# A Nanobody Against a Melon Phloem Protein: Side Chains at the Interface

## The starting design and how it sits

The target is PHLOEM PROTEIN 2-LIKE A1-like from melon (Cucumis melo), shown here as a sequence that may be only one domain of the protein. The binder is a nanobody, a single antibody domain that makes contact mainly through three loops, CDR1, CDR2 and CDR3. Residues are numbered sequentially along each chain as shown.

Target sequence: MAMFKEITWLEAHGKIRQHMLSSTLTYDVLFELLIKPYVTGFIKPTTFALTFPKAAKVVIKENLESRPRSIWFTIKVGEIKVEDKHDCDSDKEYEFSMYNHSEDRKSGLIFKGIHIRPKQPSYGSSS

Starting design: QVQLQESGGGLVQSGGSLRLSCAASRNISILRLVGWYRQAPGNQRELVASIHSSGETTYVDSVKGRFTISRDIAENTVYLQMNSLNPEDTAVYYCKGGRSTFFSQKEYWGKGTQVTVSS

This is the structural model for those sequences.
């Protein structure tokens, strides 16, 4: 968990290696956040990104100052499904990032972490 | 502990070009974002351009089309190519590097290099 205080170039990022994931599952990738009542500096959208091993990227932009205060919420940035069963032991990496590089001084965001969560099974569908 | 050192500043006539360099004391790839700021006398320091580790770049409107930021990982250096300079570009230019991890944020500043554009 990280609390951001008085910083302009806000960024949190992490990686997961492909071998940590099951090739039989699809995973949701979610950022968990809380916005304090005194939040400031997030007038410009905050970017959430998921980067795949082949450099493909999913990007979502959110206006965090418009979010409800004092409750935990999640931002789903994308999904991971390991498609190459021959490379399931590969050391390929997925990268996740949340960033806001505007010059506004930022306060009042709490970042709990990233959840990489098996997508709920749906009987009768593949995956 | 990352140290940033700017070079390449100087005096140039209006319409001219300069290339600024920001050399890092450690592997520059550990910096998620590197940017150039400038400060003219009596003004606040302002962002000019930035480059993210993904290759994504940003520019302030007043320099778009004239300035190009780039990164050379092998040389541990970020460059700012400054073309079509005008007197309003006169300032001390600073390099800023942002190192971030999952739970940590650190920012590093260079000492600055003077750019002076004469009429």
């Amino acid at each position: 968990m990280a609390m951001f205080k008085e910083i302009t170039w806000l960024e949190a990022h992490g990686k997961i290696r492909q071998h940590m994931l099951s090739s039989t599952l699809t995973y949701d990738v979610l950022f968990e956040l809380l916005i304090k009542p005194y939040v400031t500096g997030f007038i410009k959208p905050t970017t959430f990104a998921l980067t795949f091993p082949k450099a493909a990227k999913v990007v979502i932009k959110e206006n965090l100052e418009s979010r409800p205060r004092s409750i935990w919420f999640t931002i789903k940035v994308g999904e991971i499904k390991v498609e190459d069963k021959h490379d399931c032991d590969s050391d390929k990496e997925y990268e996740f990032s949340m960033y806001n590089h505007s010059e506004d001084r930022k306060s009042g965001l709490i970042f709990k972490g990233i959840h990489i969560r098996p997508k709920q099974p749906s009987y009768g569908s593949s995956s | 502990q990352v140290q940033l050192q700017e070079s390449g500043g100087g005096l140039v006539q209006s319409g001219g070009s300069l290339r600024l360099s920001c050399a890092a004391s450690r592997n520059i790839s550990i910096l998620r974002l590197v940017g150039w700021y400038r400060q003219a006398p009596g003004n606040q320091r302002e962002l000019v351009a930035s480059i993210h580790s993904s290759g994504e770049t940003t520019y302030v409107d007043s320099v778009k089309g004239r300035f190009t930021i780039s990164r050379d990982i092998a040389e541990n250096t970020v460059y700012l190519q400054m073309n079509s300079l005008n007197p309003e570009d006169t300032a001390v230019y600073y390099c800023k590097g942002g190192r971030s991890t999952f739970f940590s944020q650190k920012e590093y500043w260079g000492k600055g290099t003077q750019v002076t554009v004469s009429s």

All the structures and binding effects below were computed, not measured, and are best read as reasonable guesses.

In the modelled complex, the binder's R32 (CDR1) formed salt bridges with the target's E11 and E95, and H52 (CDR2) hydrogen-bonded to E11. L33 (CDR1) lay against the target's W9 and H101. The framework residue Y37 reached W9 and E103, with L47 also against E103. In CDR3, K96 met T8 and W9, S100 touched E11, and F102 covered H13, G14, F111, G113 and I114. Q105 rested on F4, I7 and E11. The target thus offered an aromatic loop residue (W9), acidic groups (E11, E95, E103) and a strand running from F111 to I114.

## Around E11: CDR1 and CDR3

Trial 1 combined S100G and Q105S, both in CDR3. S100 had packed on the target's E11; Q105 had packed on F4, I7 and E11, with its side chain hydrogen-bonded to E11's backbone. The pair ranked level with the working design, which stayed as it was. G100 made only slight contact with E11, while S105 kept the hydrogen bond and moved its packing to L10. The binder's E107 also gained hydrogen bonds to T8, which may have offset the lost packing.

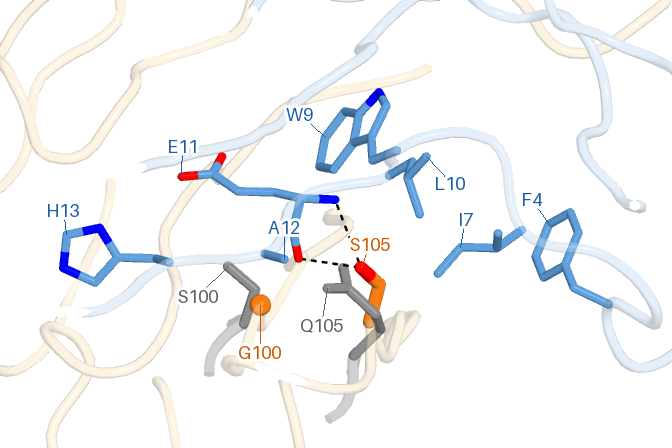
S100G and Q105S near the target's F4, I7, E11 and H13, with old side chains gray, new ones orange and target residues blue. Only one of the repeated predictions is pictured each time, with dashes for its possible hydrogen bonds; the description keeps to bonds found in a majority of the models.

Trial 2 paired R32Q in CDR1 with S100L in CDR3. R32 had packed on the target's E11 and H13 and formed salt bridges with E11 and E95, while S100 had packed on E11. This version was predicted to bind worse and was set aside. Neither new side chain was placed with confidence, so contacts cannot explain the result. One plausible factor is that glutamine, being neutral, cannot replace arginine's salt bridges.

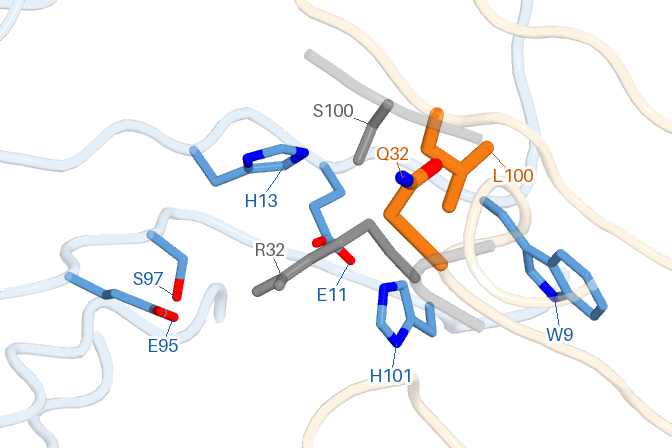
R32Q and S100L beside the target's E11, H13, E95 and H101.

## The W9 side: CDR1 and its neighbors

In trial 3 the changes were L33F in CDR1 and F102Y in CDR3. L33 had packed on the target's W9 and H101; F102 had packed on H13, G14, F111, G113 and I114. The pair ranked worse, and the working design was kept. The model settled on no reliable position for either new residue. Phenylalanine is bulkier than leucine and may have fitted poorly, but the trial does not separate the two changes.

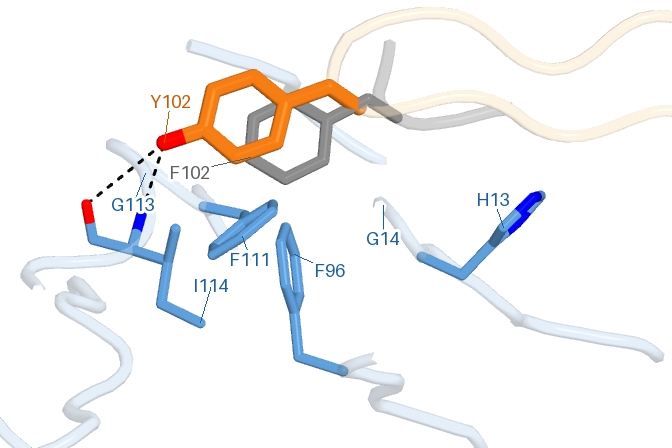
F102Y near the target's H13, F96, F111 and I114.

Trial 4 moved along CDR1 with V34I and G35L. Both original residues had made only marginal contact with the target's W9. A large predicted loss followed, and neither change was kept. With the new side chains placed uncertainly, the cause stays open, though added bulk, especially where glycine had no side chain at all, may have disturbed the loop.

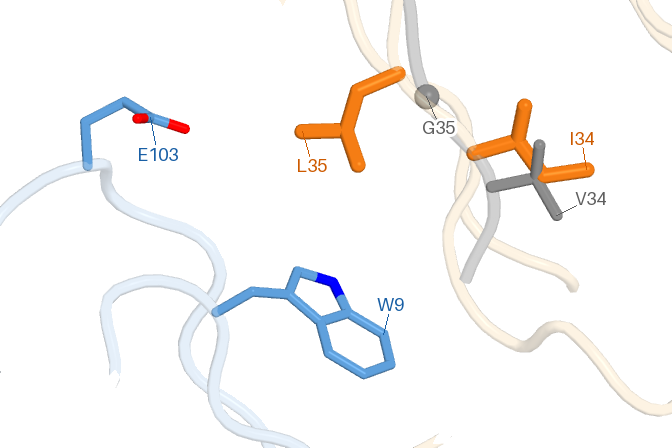
V34I and G35L near the target's W9 and E103.

Trial 5 introduced L33K in CDR1 and G98A in CDR3. L33 had packed on the target's W9 and H101, whereas G98 had only grazed W9. The double change ranked far better, so K33 and A98 joined the working design. K33 packed on the same two residues as the leucine had, and A98 now packed on W9, as did the binder's S50. F102 gained packing on F96, while Y37 lost its hydrogen bond to W9. Alanine's extra methyl group may have helped to cover W9; the contacts do not show what lysine added.

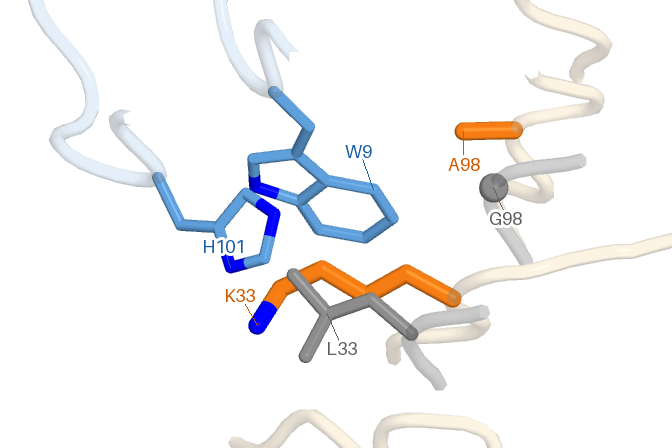
L33K and G98A against the target's W9 and H101.

Trial 6 tested K33L together with S100G. In the working design K33 packed on the target's W9 and H101, while S100 packed on E11 and made a backbone hydrogen bond to H13. The result was a large predicted loss, and both changes were dropped. L33 kept the packing on W9 and H101, and G100 kept the bond to H13 but not the packing on E11. Y37 even regained its hydrogen bond to W9. The contacts therefore give little explanation for so large a drop, although leucine does lack lysine's charge.

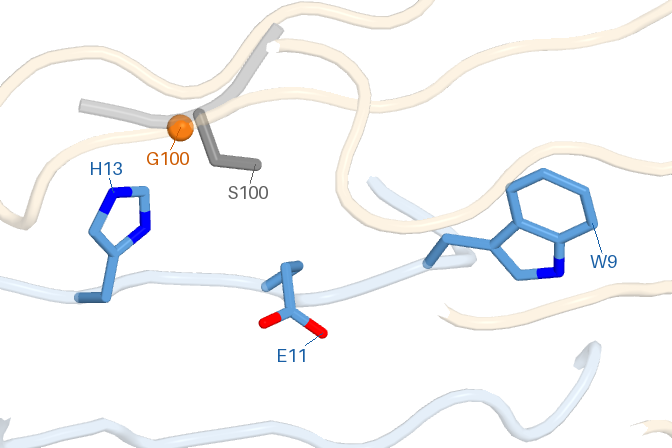
S100G near the target's W9, E11 and H13.

## CDR3 against the target's strands

Trial 7 made two changes in CDR3, A98G and F102R. A98 had packed on the target's W9, and F102 on F96 and F111. Together they were expected to reduce affinity, and the working design stood. G98 fell back to a glancing contact with W9, and R102 did little more than brush A2, although S100 gained a hydrogen bond to E11's backbone. A charged arginine is a poor substitute for an aromatic ring beside two phenylalanines, which probably contributed.

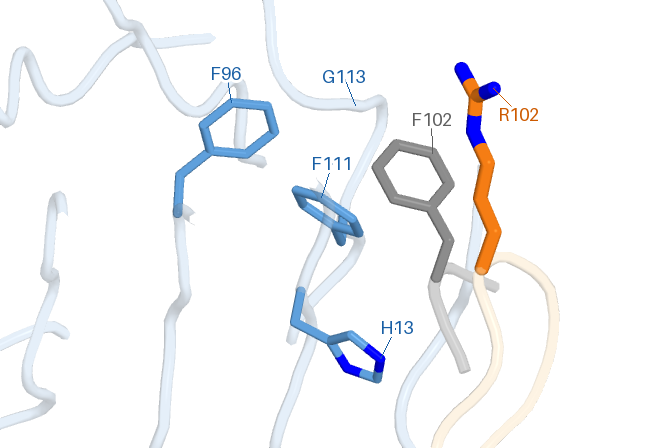
F102R near the target's H13, F96, F111 and G113.

Trial 8 brought in S100F and F102Y. S100 had packed on the target's E11, with a backbone hydrogen bond to H13; F102 had packed on F96 and F111. This pair ranked better, and F100 and Y102 were carried forward. F100 kept the earlier contacts and added packing on W9. Y102 paired backbone to backbone with H13, packed on F96, F111, G113 and I114, and used its side chain to hydrogen-bond to I114's backbone. A likely reason is that the two aromatic rings covered more of the surface, with tyrosine's hydroxyl adding a polar contact.

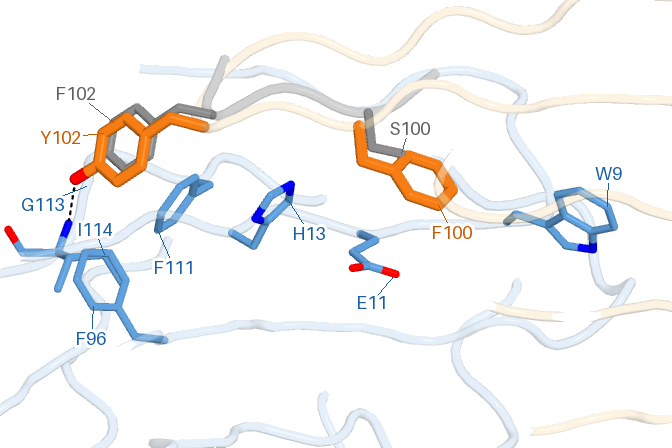
S100F and F102Y across the target's W9, E11, H13, F111 and I114.

Trial 9 substituted F100P and T101I. F100 had packed on the target's W9 and E11 and bonded to H13 through its backbone; T101 had touched E11, A12 and H13 only lightly. The predicted loss was large, and the working design did not change. Neither replacement settled into a dependable position. Proline is rigid and lacks phenylalanine's aromatic ring, which may have cost the loop both its shape and its cover over W9.

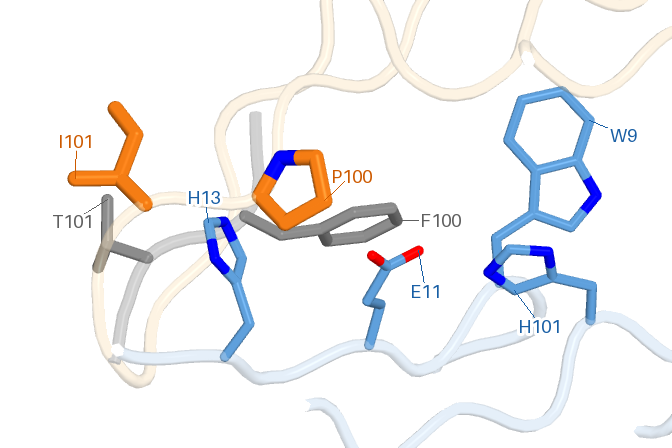
F100P and T101I near the target's W9, E11, H13 and H101.

Trial 10 joined G35R in CDR1 to F103Y in CDR3. G35 had barely met the target's W9, while F103 had packed on M1, A2, F111, K112 and G113. The combination ranked far worse and was discarded. Both new side chains were modelled without confidence, so no contact accounts for the drop. A long, charged arginine in place of glycine may have been hard to accommodate.

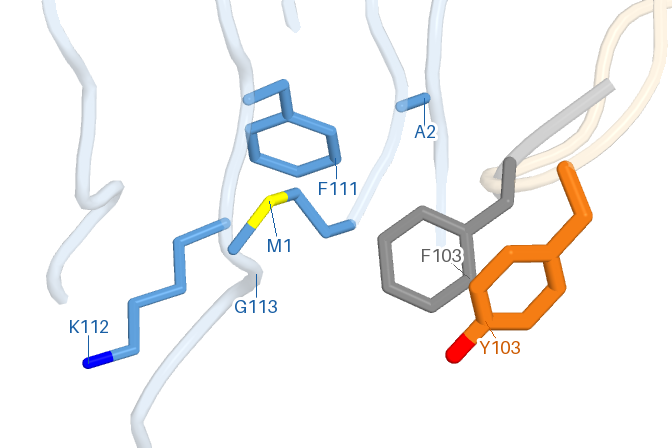
F103Y near the target's M1, A2, F111 and K112.

## Between E11 and H101

Trial 11 changed CDR1 and CDR2 together, with R32K and H52L. R32 had formed a salt bridge with the target's E11 and packed on H13; H52 had hydrogen-bonded to E11 and packed on H101. The pair was predicted to bind far worse, and neither change was retained. K32 still formed a salt bridge with E11, but L52 held no lasting contact with the target. New contacts from K33 and F100 to H101 did not make up for this. Leucine cannot form histidine's side-chain hydrogen bond, a possible part of the loss.

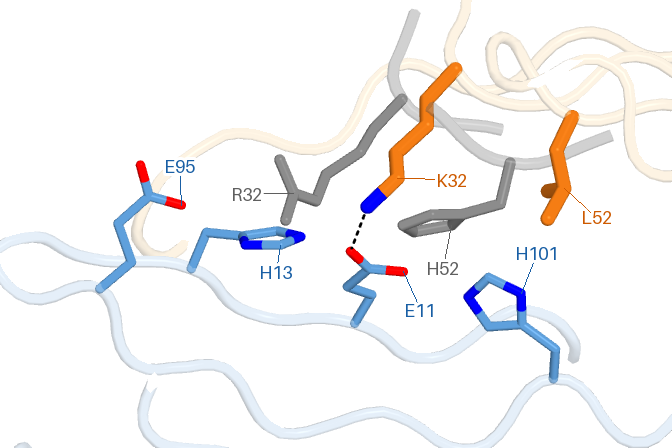
R32K and H52L near the target's E11, H13, E95 and H101.

Trial 12 returned to CDR3 with F100K and T101Y. F100 had packed on the target's W9 and E11, with its backbone bonded to H13, and T101 had made light contact with E11, A12 and H13. A steep predicted loss resulted, leaving the working design in place. The positions of both new residues were uncertain. Lysine lacks the aromatic ring that had covered W9, and this may have mattered, but the bulky tyrosine next to it changed at the same time.

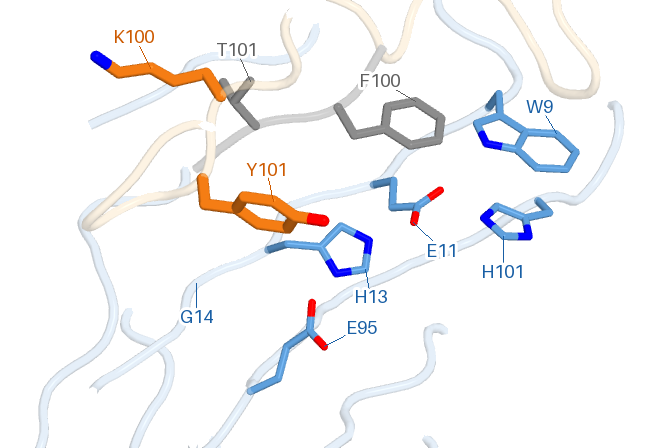
F100K and T101Y near the target's W9, E11, H13 and H101.

Trial 13 set K33R in CDR1 alongside T101N in CDR3. K33 had packed on the target's W9 and H101; T101 had only light contacts with E11, A12 and H13. The design ranked far worse, and the changes went no further. R33 kept the packing and added a hydrogen bond to H101, and R32 gained a salt bridge with E95. N101, however, had no steady contact, and F103 lost its packing on A2, F111 and K112. The loss of that aromatic cover may explain part of the result.

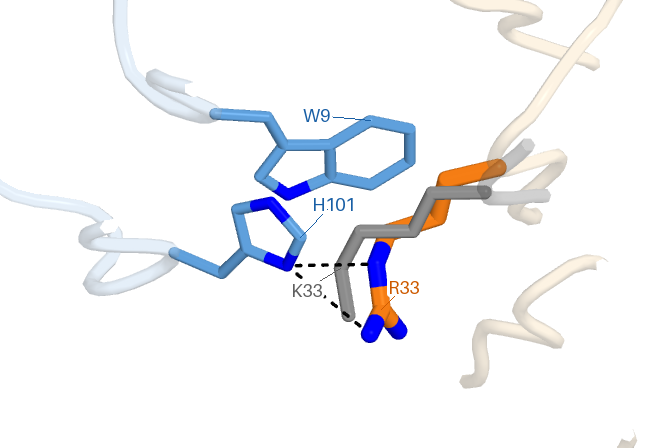
K33R near the target's W9 and H101.

## The end of CDR3: H13 and the F111 to I114 strand

Trial 14 made the neighboring changes T101S and F103Y. T101 had lightly touched the target's E11, A12 and H13, and F103 had packed on M1, A2, F111, K112 and G113. Here came a predicted gain, and S101 and Y103 entered the working design. S101 paired backbone to backbone with H13. Y103 kept most of the packing, losing only G113, and its side chain hydrogen-bonded to K112's backbone. Y37 also regained its hydrogen bond to W9. Tyrosine offers both a ring and a hydroxyl, which probably suits this strand edge.

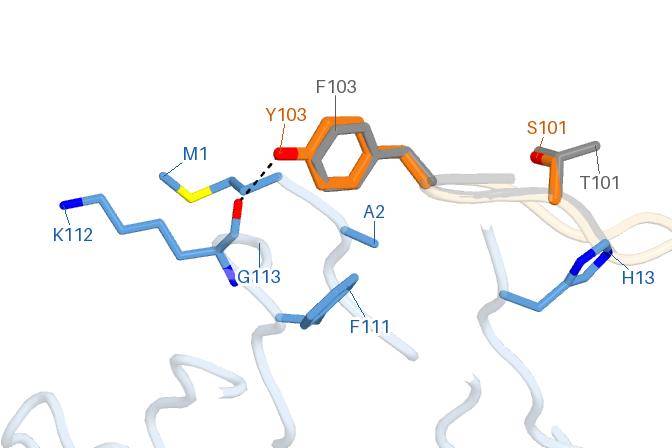
T101S and F103Y near the target's M1, A2, H13, F111 and K112.

Trial 15 tried K33R again, this time with Y103N. K33 had packed on the target's W9 and H101; Y103 had packed on M1, A2, F111 and K112 and bonded to K112's backbone. Affinity was expected to fall sharply, and the working design remained. R33 again packed on W9 and H101 and hydrogen-bonded to H101, but N103 scarcely met A2. S101 and Y102 both lost their backbone pairing with H13. Asparagine is small and has no aromatic ring, so it probably could not cover the same surface.

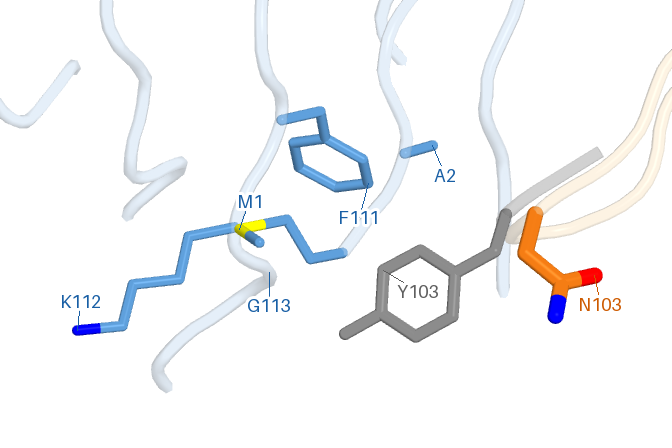
Y103N near the target's M1, A2, F111 and K112.

Trial 16 combined F100G with S101N. F100 had packed on the target's W9 and E11, with a backbone hydrogen bond to H13, and S101 had paired with H13 through its backbone. The outcome was far worse, and both changes were rejected. G100 and N101 kept only faint contacts, and Y102 lost its pairing with H13 and its packing on F96. New contacts from S50, Q105 and E107 did not compensate. Glycine has no side chain to cover W9, a likely contributor.

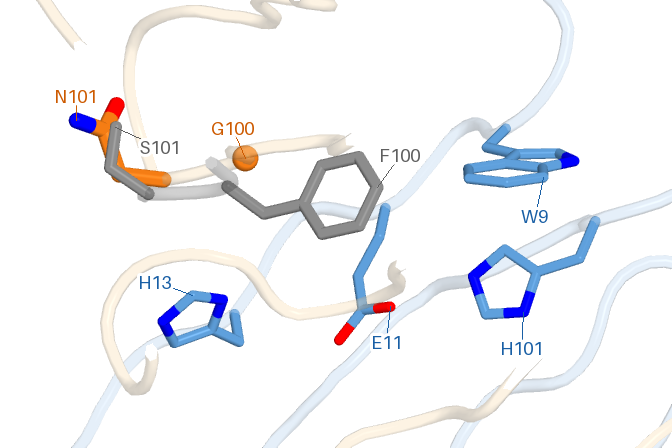
F100G and S101N near the target's W9, E11, H13 and H101.

Trial 17 put R32K with S101T. R32 had formed salt bridges with the target's E11 and E95 and packed on H13; S101 had paired with H13 through its backbone. This version ranked worse and was not adopted. T101 kept the backbone pairing, but K32 merely skimmed H13, and both salt bridges were gone. Lysine carries the same charge as arginine, so charge alone did not secure these contacts.

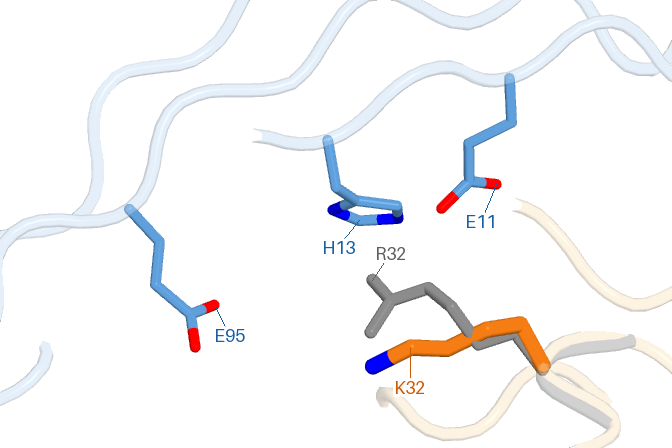
R32K near the target's E11, H13 and E95.

## The complete interface

The best design overall was therefore the one from trial 14, carrying L33K, G98A, S100F, T101S, F102Y and F103Y. It ranked far better than the starting design, and its interface was modelled with confidence.

Final design: QVQLQESGGGLVQSGGSLRLSCAASRNISILRKVGWYRQAPGNQRELVASIHSSGETTYVDSVKGRFTISRDIAENTVYLQMNSLNPEDTAVYYCKGARFSYYSQKEYWGKGTQVTVSS

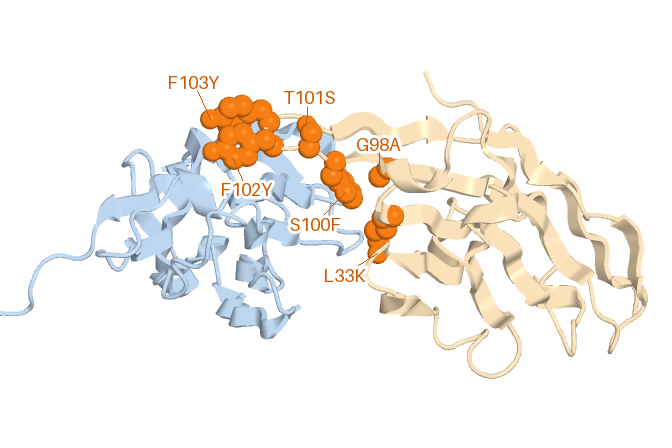
The whole final complex, with the target pale blue, the binder pale orange and the changed side chains as orange spheres.

## What this target wants from a binder

The predictions favor a binder that covers W9, engages E11 and H13, and lays aromatic residues along the strand from F111 to I114. Most changes were made in pairs, so these lessons describe tendencies rather than isolated effects.

In CDR1, arginine is favored at position 32, where it can reach E11 and E95; glutamine and lysine appeared only in losing pairs. Lysine is favored at 33. Leucine and arginine there accompanied large losses despite keeping the contacts with W9 and H101, so the reason is unclear. Positions 34 and 35 are best left small, since bulkier residues came with large losses. In CDR2, H52 is worth keeping for its hydrogen bond to E11, though only leucine was tried.

In CDR3, alanine at 98 adds a little cover over W9. Position 100 favors phenylalanine; glycine, proline and lysine in its place all came with large losses. Position 101 favors small serine, which pairs with H13 through its backbone, over isoleucine, tyrosine or asparagine. Tyrosine suits 102 and 103, where a ring can pack and a hydroxyl can bond to the strand, although each tyrosine also appeared once in a losing pair. Arginine at 102 and asparagine at 103 are best avoided. Position 105 seems more forgiving, as serine there, alongside S100G, left the ranking unchanged.